# Side-chain changes in a nanobody against a WG repeat-containing protein

A surface that mixes aromatic and aliphatic side chains with charges and exposed backbone poses a double problem: a binder must cover the nonpolar groups without leaving the polar ones short of partners. A nanobody was modelled against such a site on a WG repeat-containing protein from Candidatus Wildermuthbacteria, possibly a single domain of it. However plausible, all structures and binding effects described here were computed, not measured.

Target sequence: MSSELLAQYDSVDRFFDGFARVKKKDKEFHICPDGTPAYKERYDCVSPVFSPEGLAWVREAGQWFHIRRDGKPAYTERYDSVGPFFQGRALVRKGGSYFRITPDGKPVE

Starting nanobody: QVQLVESGGGLVQAGGSLRLSCVVSGSVSYIYEMGWYRQAPGKQRELVAAILTGDDPFYVDSVKGRFTISKDNAKKTVYLQMNSLKPEDTADYFCNLEIYDRGAKSVWGQGTQVTVSS

This is the structural model for those sequences.
């Protein structure tokens, strides 16, 4: 990995499972081991890690959701708060209610 | 290696209070979630409270208004303040961290027993 390539980022976290969180111009995203962006999308905040389900939480425009490793939203729903995925479920909050969702954004009972 | 040690459990009368502590020790690469779970005899372990993104606390309905989760980053400690305890709260209480260590992993403490007598 080139130190010149890493110099373009305002901060670079350590790598977890082949991805590192970086900050550039008040946005966060992930980079590959060669120092290049893993995807084109940019977010206000991202988790430094992807869960075993392949999802990371992000914040954009005051709303929280999960993205896939390719940087695209895992689902269309947006939440007031989210937890990471654990054993196929994540806790989320929307409209004063808490419930669990599956990786494709479907509520569970 | 990360270790969690719970304390603060015990026997208490209904209506009473206890404060559970979970001290995090060892080398920690990254912690991305903290929570308290409980397991009553013959039942599955269930989430009781968690700190979500944005430091937003979550509580299951049965403890809302009675329990408070908090953290002290300087002391590497997670707390569960339990007020207005009921016999139904009797369980082993477990601290849980979601950490990164060669992948995402859950780490559990040994538990601390809470017994609420009527």
């Amino acid at each position: 990995m080139s130190s010149e390539l890493l110099a373009q980022y305002d901060s670079v976290d350590r790598f977890f499972d082949g991805f590192a969180r970086v900050k550039k111009k008040d946005k966060e995203f992930h980079i590959c081991p060669d120092g290049t962006p893993a995807y084109k999308e940019r977010y206000d905040c991202v988790s430094p890690v992807f869960s075993p389900e392949g999802l990371a939480w992000v914040r954009e425009a005051g709303q929280w959701f999960h993205i896939r490793r390719d940087g695209k939203p895992a689902y269309t729903e947006r939440y007031d708060s989210v937890g990471p995925f654990f054993q196929g479920r994540a806790l989320v909050r929307k409209g004063g209610s808490y419930f669990r969702i599956t990786p494709d954004g479907k509520p569970v009972e | 290696q990360v270790q969690l040690v719970e304390s603060g459990g015990g026997l208490v009368q209904a209506g009473g209070s206890l404060r559970l502590s979970c001290v995090v020790s060892g080398s920690v690469s990254y912690i991305y979630e903290m929570g308290w779970y409980r397991q009553a005899p013959g039942k599955q372990r269930e989430l009781v409270a968690a700190i979500l993104t944005g430091d937003d606390p979550f509580y299951v309905d049965s403890v809302k208004g009675r329990f408070t989760i908090s953290k002290d980053n300087a002391k590497k400690t997670v707390y569960l303040q339990m007020n207005s305890l009921k016999p139904e709260d009797t369980a082993d209480y477990f601290c849980n961290l979601e950490i990164y260590d060669r992948g995402a992993k859950s780490v559990w403490g040994q538990g601390t027993q809470v017994t609420v007598s009527s």

Residues are numbered sequentially along each chain, without an antibody numbering scheme. Mutations always refer to the binder. Each step was made on the best design so far, compared with it, and carried forward only if it improved on it.

## Step 1: Y30K and F58M

In the binder, Y30 of CDR1 rested on target P48, and F58 of CDR2 on target L91 and Y98. Upon mutation to lysine and methionine, the complex was predicted to form less readily. The variant could not be placed with confidence. Two flat rings had become flexible chains, which may have covered these nonpolar patches less well.

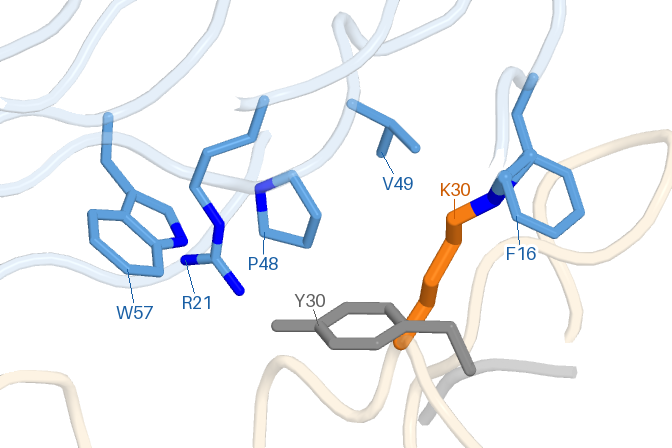
Y30K near target F16, P48 and V49, with the old side chain gray, the new one orange and target residues blue. These views use one predicted model apiece and draw its polar contacts as dashes; the text goes by what most predictions agree on, which may be fewer bonds.

## Step 2: Y30M and L52W

Y30 was changed again, together with L52, a CDR2 residue lying against target L91 and Y98. The pair severely hurt predicted binding. No reliable geometry emerged, but tryptophan may have been too large for the leucine's space, and methionine a poor substitute for a ring against proline.

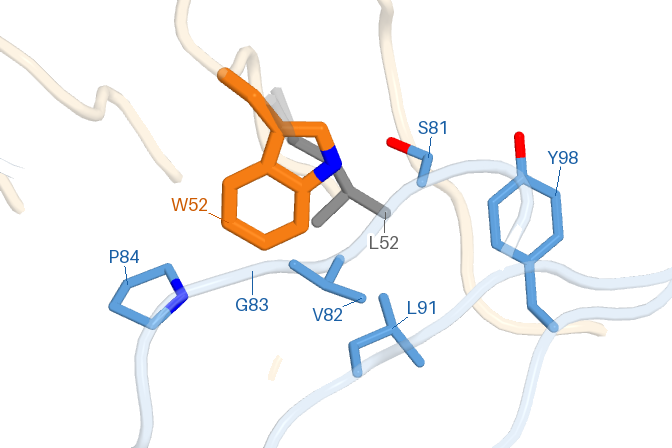
L52W beside target V82, L91 and Y98.

## Step 3: S29R, L52Y, T53I and D56L

Binder S29 hydrogen-bonded to target R14 and touched F16, while binder D56 formed a salt bridge with target R93. Next to L52, binder T53 nestled against target W57, W64 and V82, with hydrogen bonds to S81 and the V82 backbone. With all four replaced, the modelled binder appeared to bind far less tightly. Its position was uncertain. Isoleucine and leucine could not supply the hydroxyl and carboxylate they replaced, a plausible part of the cost.

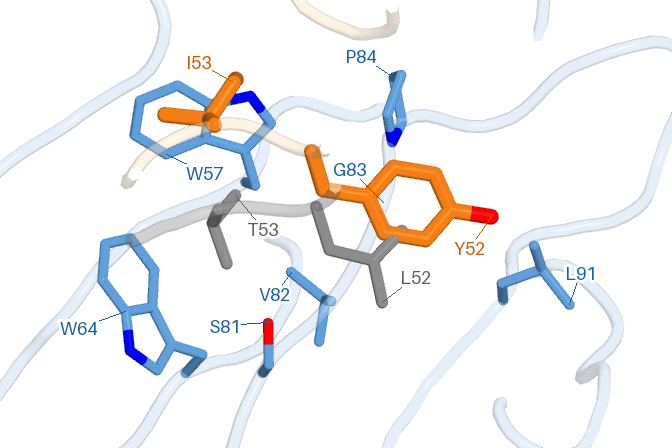
T53I and L52Y laid onto the earlier design's pose, near target W57, W64, V82 and L91.

## Step 4: L52F and T53M

These CDR2 neighbours together spanned the target strands from W57 and W64 to L91 and Y98. Engineered into the best design so far, the mutations greatly loosened predicted binding. No dependable arrangement was found. Both side chains had grown, possibly holding the loop too far out to pair with the backbone of target V82.

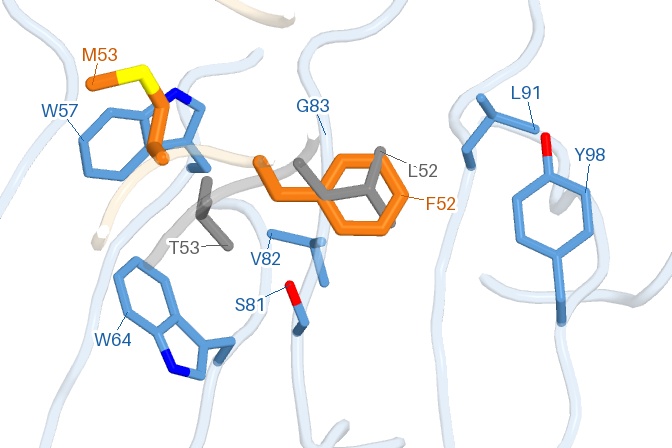
T53M and L52F among target W57, W64, V82 and L91.

## Step 5: L52V and E98D

This step shortened both L52, on target L91 and Y98, and E98, a CDR3 residue against target F86. Predicted binding deteriorated. The model settled on no clear placement, so it remained only an inference that the shorter side chains fell short of their partners.

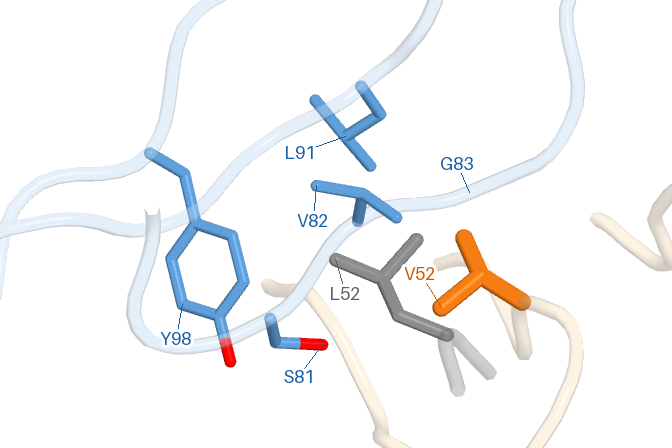
L52V near target V82, L91 and Y98.

## Step 6: Y30R and T53I

Binder Y30 covered target P48, and binder T53 sat by the two target tryptophans. Upon these mutations, the complex was predicted to form much less readily, and its geometry was unresolved. Isoleucine kept threonine's branching but exchanged the hydroxyl for more hydrocarbon, which may have been unsuitable so close to exposed backbone. The loss of the tyrosine could equally have contributed.

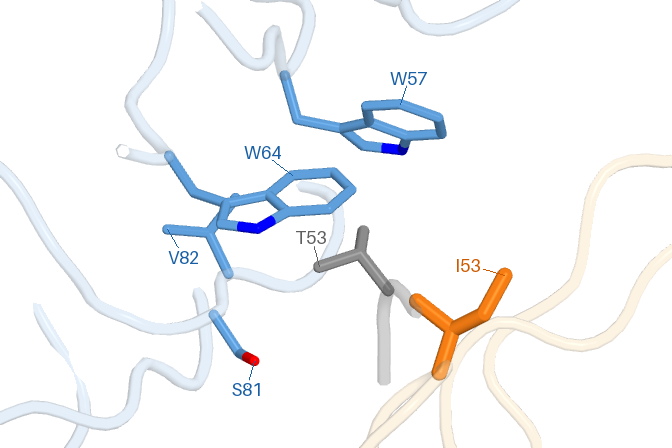
T53I with target W57, W64, S81 and V82.

## Step 7: E33I and T53M

E33 of CDR1 touched target P84, and T53 hydrogen-bonded to target S81 and V82. Making both nonpolar hurt predicted binding. Without a trustworthy structure their effects could not be separated, although the hydroxyl at binder position 53 was again missing.

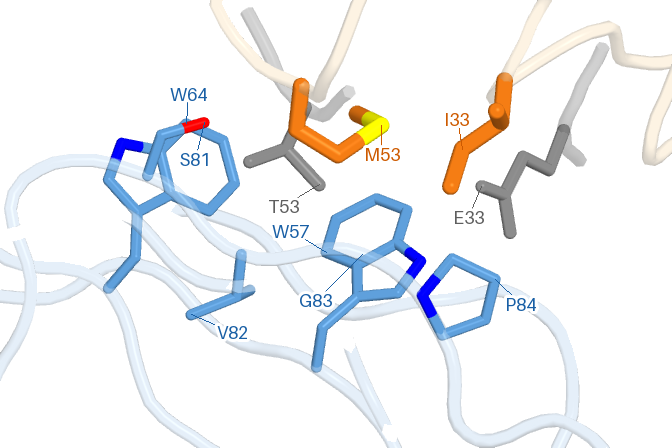
T53M and E33I near target W57, W64, V82 and P84.

## Step 8: E33M, T53V, D56E and Y100L

Alongside E33, T53 and the salt-bridging D56, this step altered Y100 of CDR3, which lay on target F16, D17 and V49 and hydrogen-bonded to the D17 backbone. The resulting binder was expected to bind far less tightly, and could not be positioned reliably. Valine is nearly threonine's shape, which hinted that shape alone was insufficient, but three other changes clouded that reading.

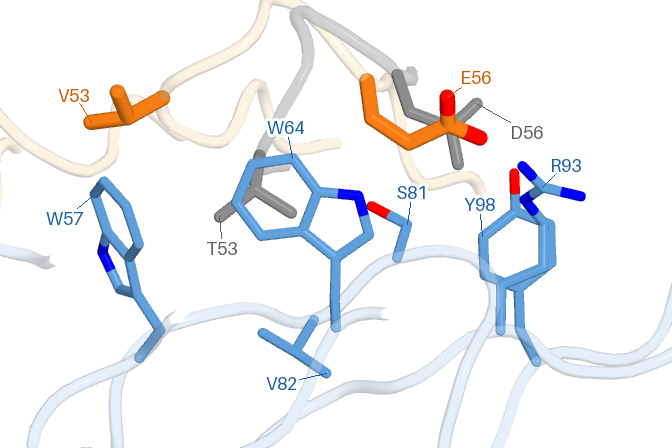
T53V and D56E laid onto the earlier design's pose, near target W64, S81, V82 and R93.

## Step 9: V28I and A104F

V28 of CDR1 had no persistent target contact, and A104 of CDR3 reached only target P52. Introduced together, the mutations tightened predicted binding, and both were carried forward.

Binder I28 still lacked a steady partner, whereas F104 spread across target V49, F50, S51 and P52. Covering this loop with a ring was the likelier source of the gain, though it was not tested alone. Target S81 also switched its hydrogen bonding from binder T53 to D56.

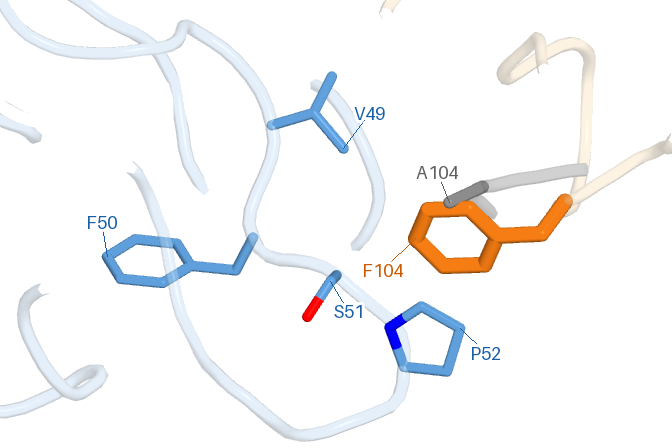
A104F against target V49, F50, S51 and P52.

## Step 10: S29R and Y32A

In CDR1, S29 hydrogen-bonded to target R14 and touched F16, while Y32 lay on target P84. Predicted binding deteriorated relative to the step 9 design. Binder A32 still reached P84 and binder R29 still reached F16, but the hydrogen bond to R14 gave way to two neighbouring positive charges. That may have been a cost in this background, as may the loss of the ring.

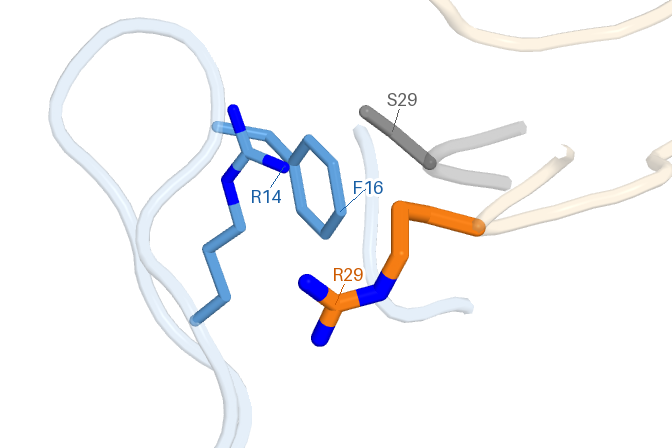
S29R beside target R14 and F16.

## Step 11: F58I and E98K

Binder F58 rested on target L91 and Y98, and binder E98 on target F86. Upon mutation, the complex was predicted to form much more readily, and this became the best design so far.

Binder I58 kept both partners and added target R93, while binder K98 touched target P84 as well as F86. The binder's framework residue L47 now met target L91 and Y98, although CDR2 lost hydrogen bonds to the latter. The smaller isoleucine may have let the framework approach, and lysine's methylene chain suited a ring and a proline. Neither mutation could be credited alone.

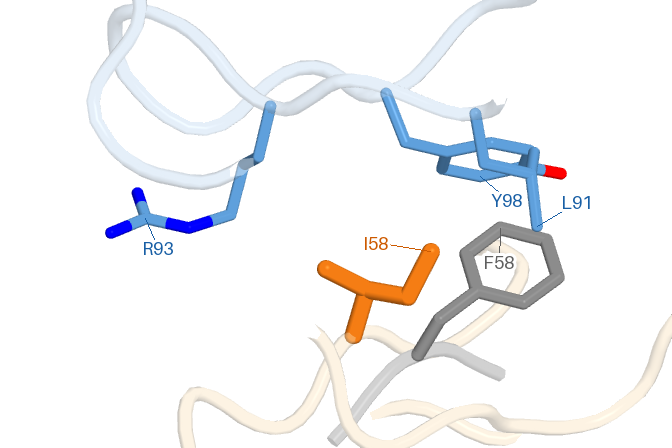
F58I with target L91, R93 and Y98.

## Step 12: Y32W, G54W, Y59W and F104I

Binder Y32 now touched target P48, V49 and P84, and binder F104 touched P52 and P84. In CDR2, G54 and Y59 only grazed target W64 and Y98, respectively. The four mutations severely hurt predicted binding.

The binder shifted. Its W54 reached target W57, W64 and G83, and its I104 moved off target P52, while W59 found no steady partner. Binder S29 and Y30 lost their hold on target R14, F16 and P48. The added bulk probably gained local contacts at the expense of the overall fit.

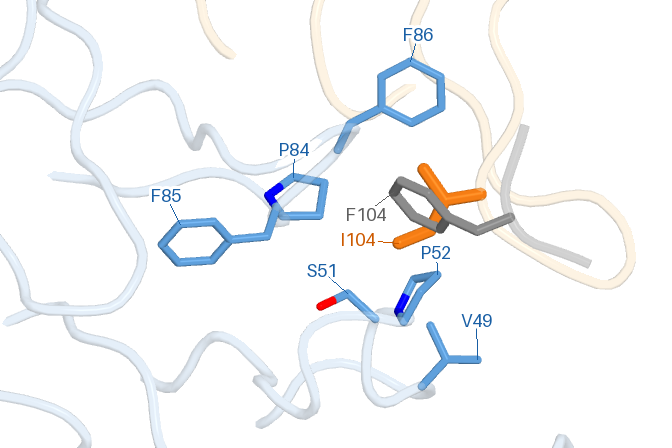
F104I near target V49, S51, P52, P84 and F86.

## Step 13: S29R, Y32A, E33S and D101N

Binder S29 bonded to target R14, and Y32 covered target P48, V49 and P84. Binder E33 only brushed target G83, P84 and L91, and D101 of CDR3 had no lasting contact. With these mutations, the modelled binder appeared to bind more tightly, and all four were retained.

Binder A32 and S33 both sat on target P84, and binder Y30 extended onto V49. Binder R29 lay against target R14 and F16 despite the like charge, while N101 remained without a partner. S29R and Y32A had fared worse in step 10, so their value presumably depended on the mutations added since. Removing acidic side chains may have helped, but the contacts did not settle this.

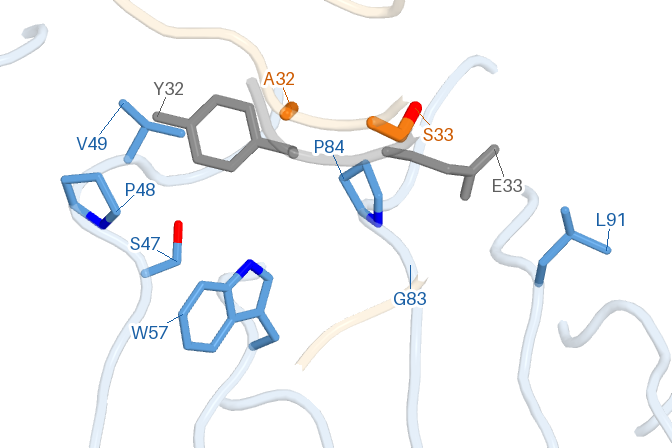
Y32A and E33S near target P48, V49, P84 and L91.

## Step 14: Y30G and Y100S

The two binder tyrosines shared target F16 and V49, with Y30 also on P48 and Y100 hydrogen-bonded to D17. Engineered into the step 13 design, the mutations greatly loosened predicted binding. No credible placement remained, probably because glycine and serine left this nonpolar patch uncovered.

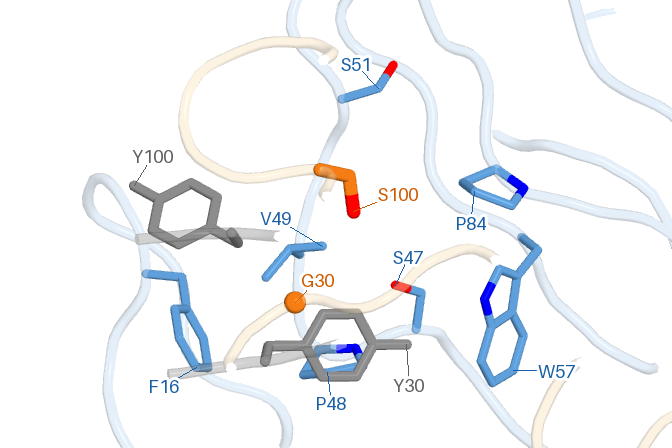
Y100S and Y30G laid onto the earlier design's pose, near target F16, P48 and V49.

## Step 15: Y30P, T53A, Y100V and F104L

Both tyrosines were replaced again, along with T53, bonded to the target V82 backbone, and F104, on target V49, S51, P52 and F86. Predicted binding deteriorated sharply.

Binder P30 kept only target F16, V100 lost target D17, and L104 retreated to target P84 and F86. Binder A53 preserved the backbone pairing with target V82 but lost the side-chain hydrogen bond. The loss probably reflected thinner coverage at several places.

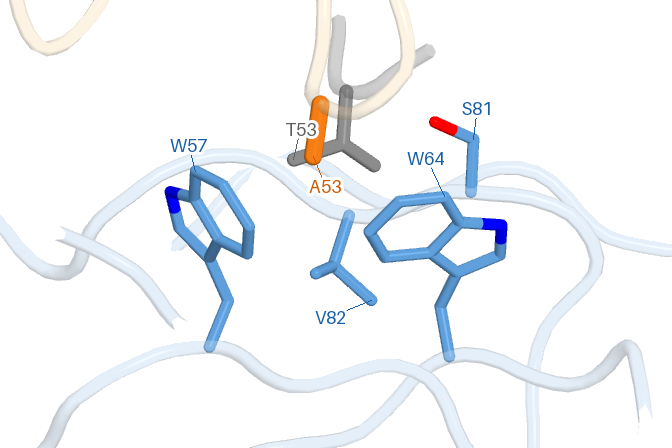
T53A with target W57, W64, S81 and V82.

## Step 16: Y30L, A32R, L52F and Y100I

Besides the tyrosines over target F16 and V49, this step changed A32, on target P84, and L52, now against target S81, V82 and V92. Upon mutation, the complex was predicted to form far less readily, with no well-defined structure. Aliphatic groups apparently could not stand in for the tyrosines, though crowding at binder positions 32 and 52 was also possible.

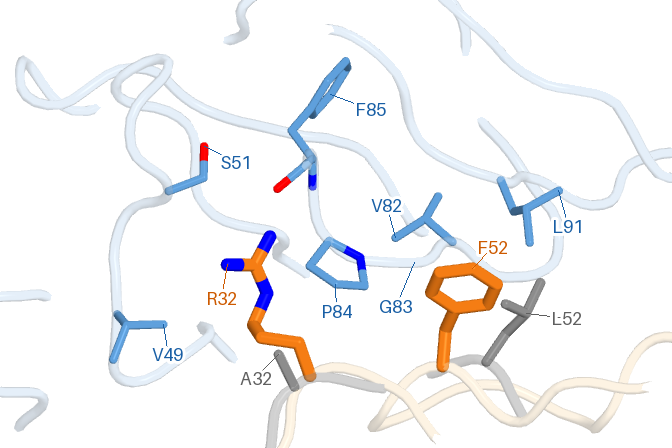
L52F and A32R laid onto the earlier design's pose, near target V82, G83, P84 and L91.

## Step 17: L52I and F104Y

Binder L52 met target S81, V82 and V92, and binder F104 lay between the target's V49–P52 loop and F86. These conservative changes hurt predicted binding. Binder Y104 kept the ring's contacts and added target P84, while I52 traded target V92 for G83, and binder D56 lost target S81. Altered branching may have disturbed CDR2, or the new hydroxyl may have been poorly accommodated.

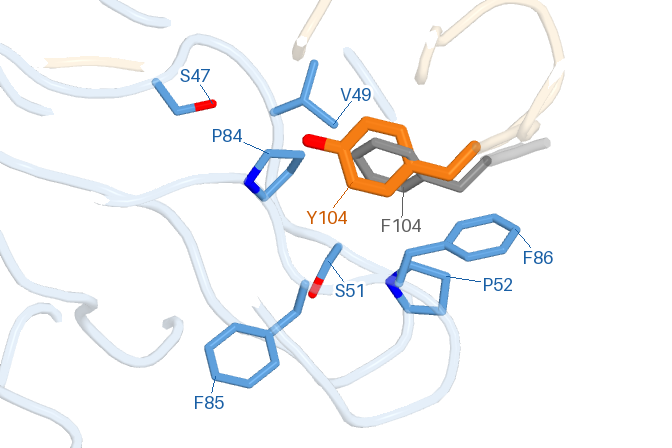
F104Y among target V49, S51, P52, P84 and F86.

## Step 18: G54R and F104Q

Binder G54 hardly reached target W64, whereas F104 covered target V49, S51, P52 and F86. With both mutated, the binder was expected to bind less tightly.

It shifted, and its R54 formed a salt bridge with target E28 but also approached the positive R21 and K23. Binder Q104 hydrogen-bonded to target E53 and the Q87 backbone while giving up V49 and S51. The new polar bonds apparently did not repay the repulsion and lost nonpolar cover.

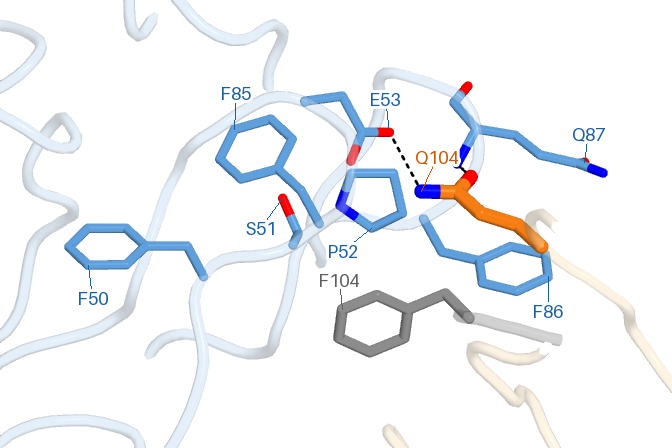
F104Q near target P52, E53, F86 and Q87.

## Step 19: R29N and L52M

Binder R29 lay against target R14 and F16, and binder L52 against target S81, V82 and V92. Placed in the best design so far, the mutations loosened predicted binding, even though N29 restored a hydrogen bond to R14. Binder M52 reached target G83 and L91 but lost V92, and binder D56 parted from target S81. The same two losses had accompanied L52I, suggesting that leucine seated CDR2 better.

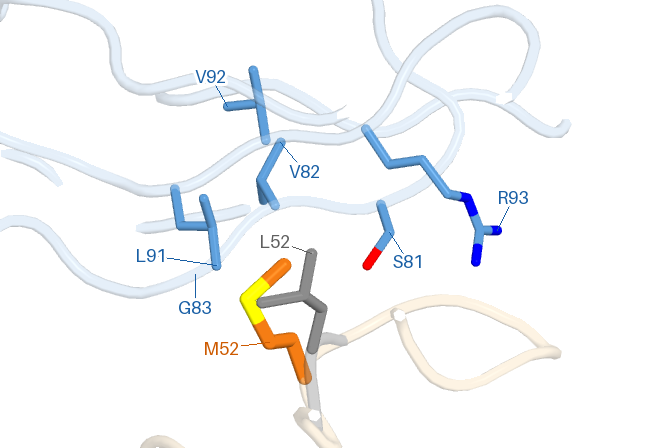
L52M with target S81, V82, G83, L91 and V92.

## What the predictions favored at this site

The best design overall came from step 13 and carried V28I, S29R, Y32A, E33S, F58I, E98K, D101N and A104F. Its interface was modelled with confidence, and its predicted binding was far better than at the start.

Final nanobody: QVQLVESGGGLVQAGGSLRLSCVVSGSIRYIASMGWYRQAPGKQRELVAAILTGDDPIYVDSVKGRFTISKDNAKKTVYLQMNSLKPEDTADYFCNLKIYNRGFKSVWGQGTQVTVSS

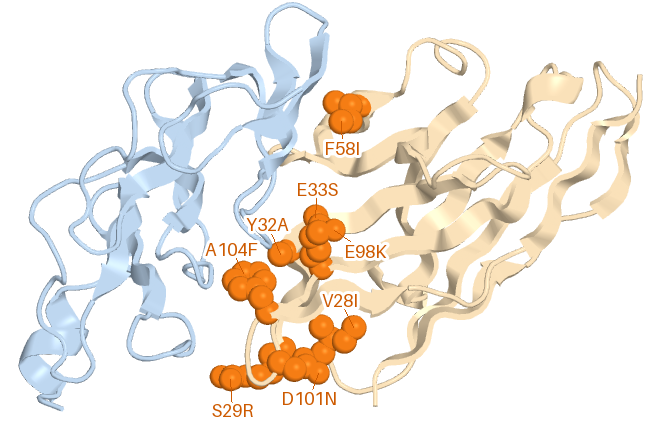
The final complex, with the target pale blue, the binder pale orange and side chains that differ from the start as orange spheres.

Because mutations always came in groups, these preferences remained inferences. On the target's strands, the predictions favored leucine at binder position 52 and threonine at 53, small enough to sit by target W57 and W64 and able to hydrogen-bond to the V82 backbone. Aspartate at binder 56 paired with target S81 and R93, while isoleucine at 58 and framework L47 and V60 surrounded target Y98.

On the target's loops, they favored aromatic cover: tyrosines at binder 30 and 100 over target F16, P48 and V49, with Y100 also bonding to D17, and phenylalanine at 104 between target P52 and F86. Lysine at binder 98 suited target F86. Small residues at binder 32 and 33 fitted against target P84, and arginine at 29 was tolerated, in the final combination.

The changes to avoid were those found only in variants with weaker predicted binding: removing either tyrosine, replacing L52 or T53, putting a large side chain at G54, or exchanging F104 for an aliphatic or more polar residue.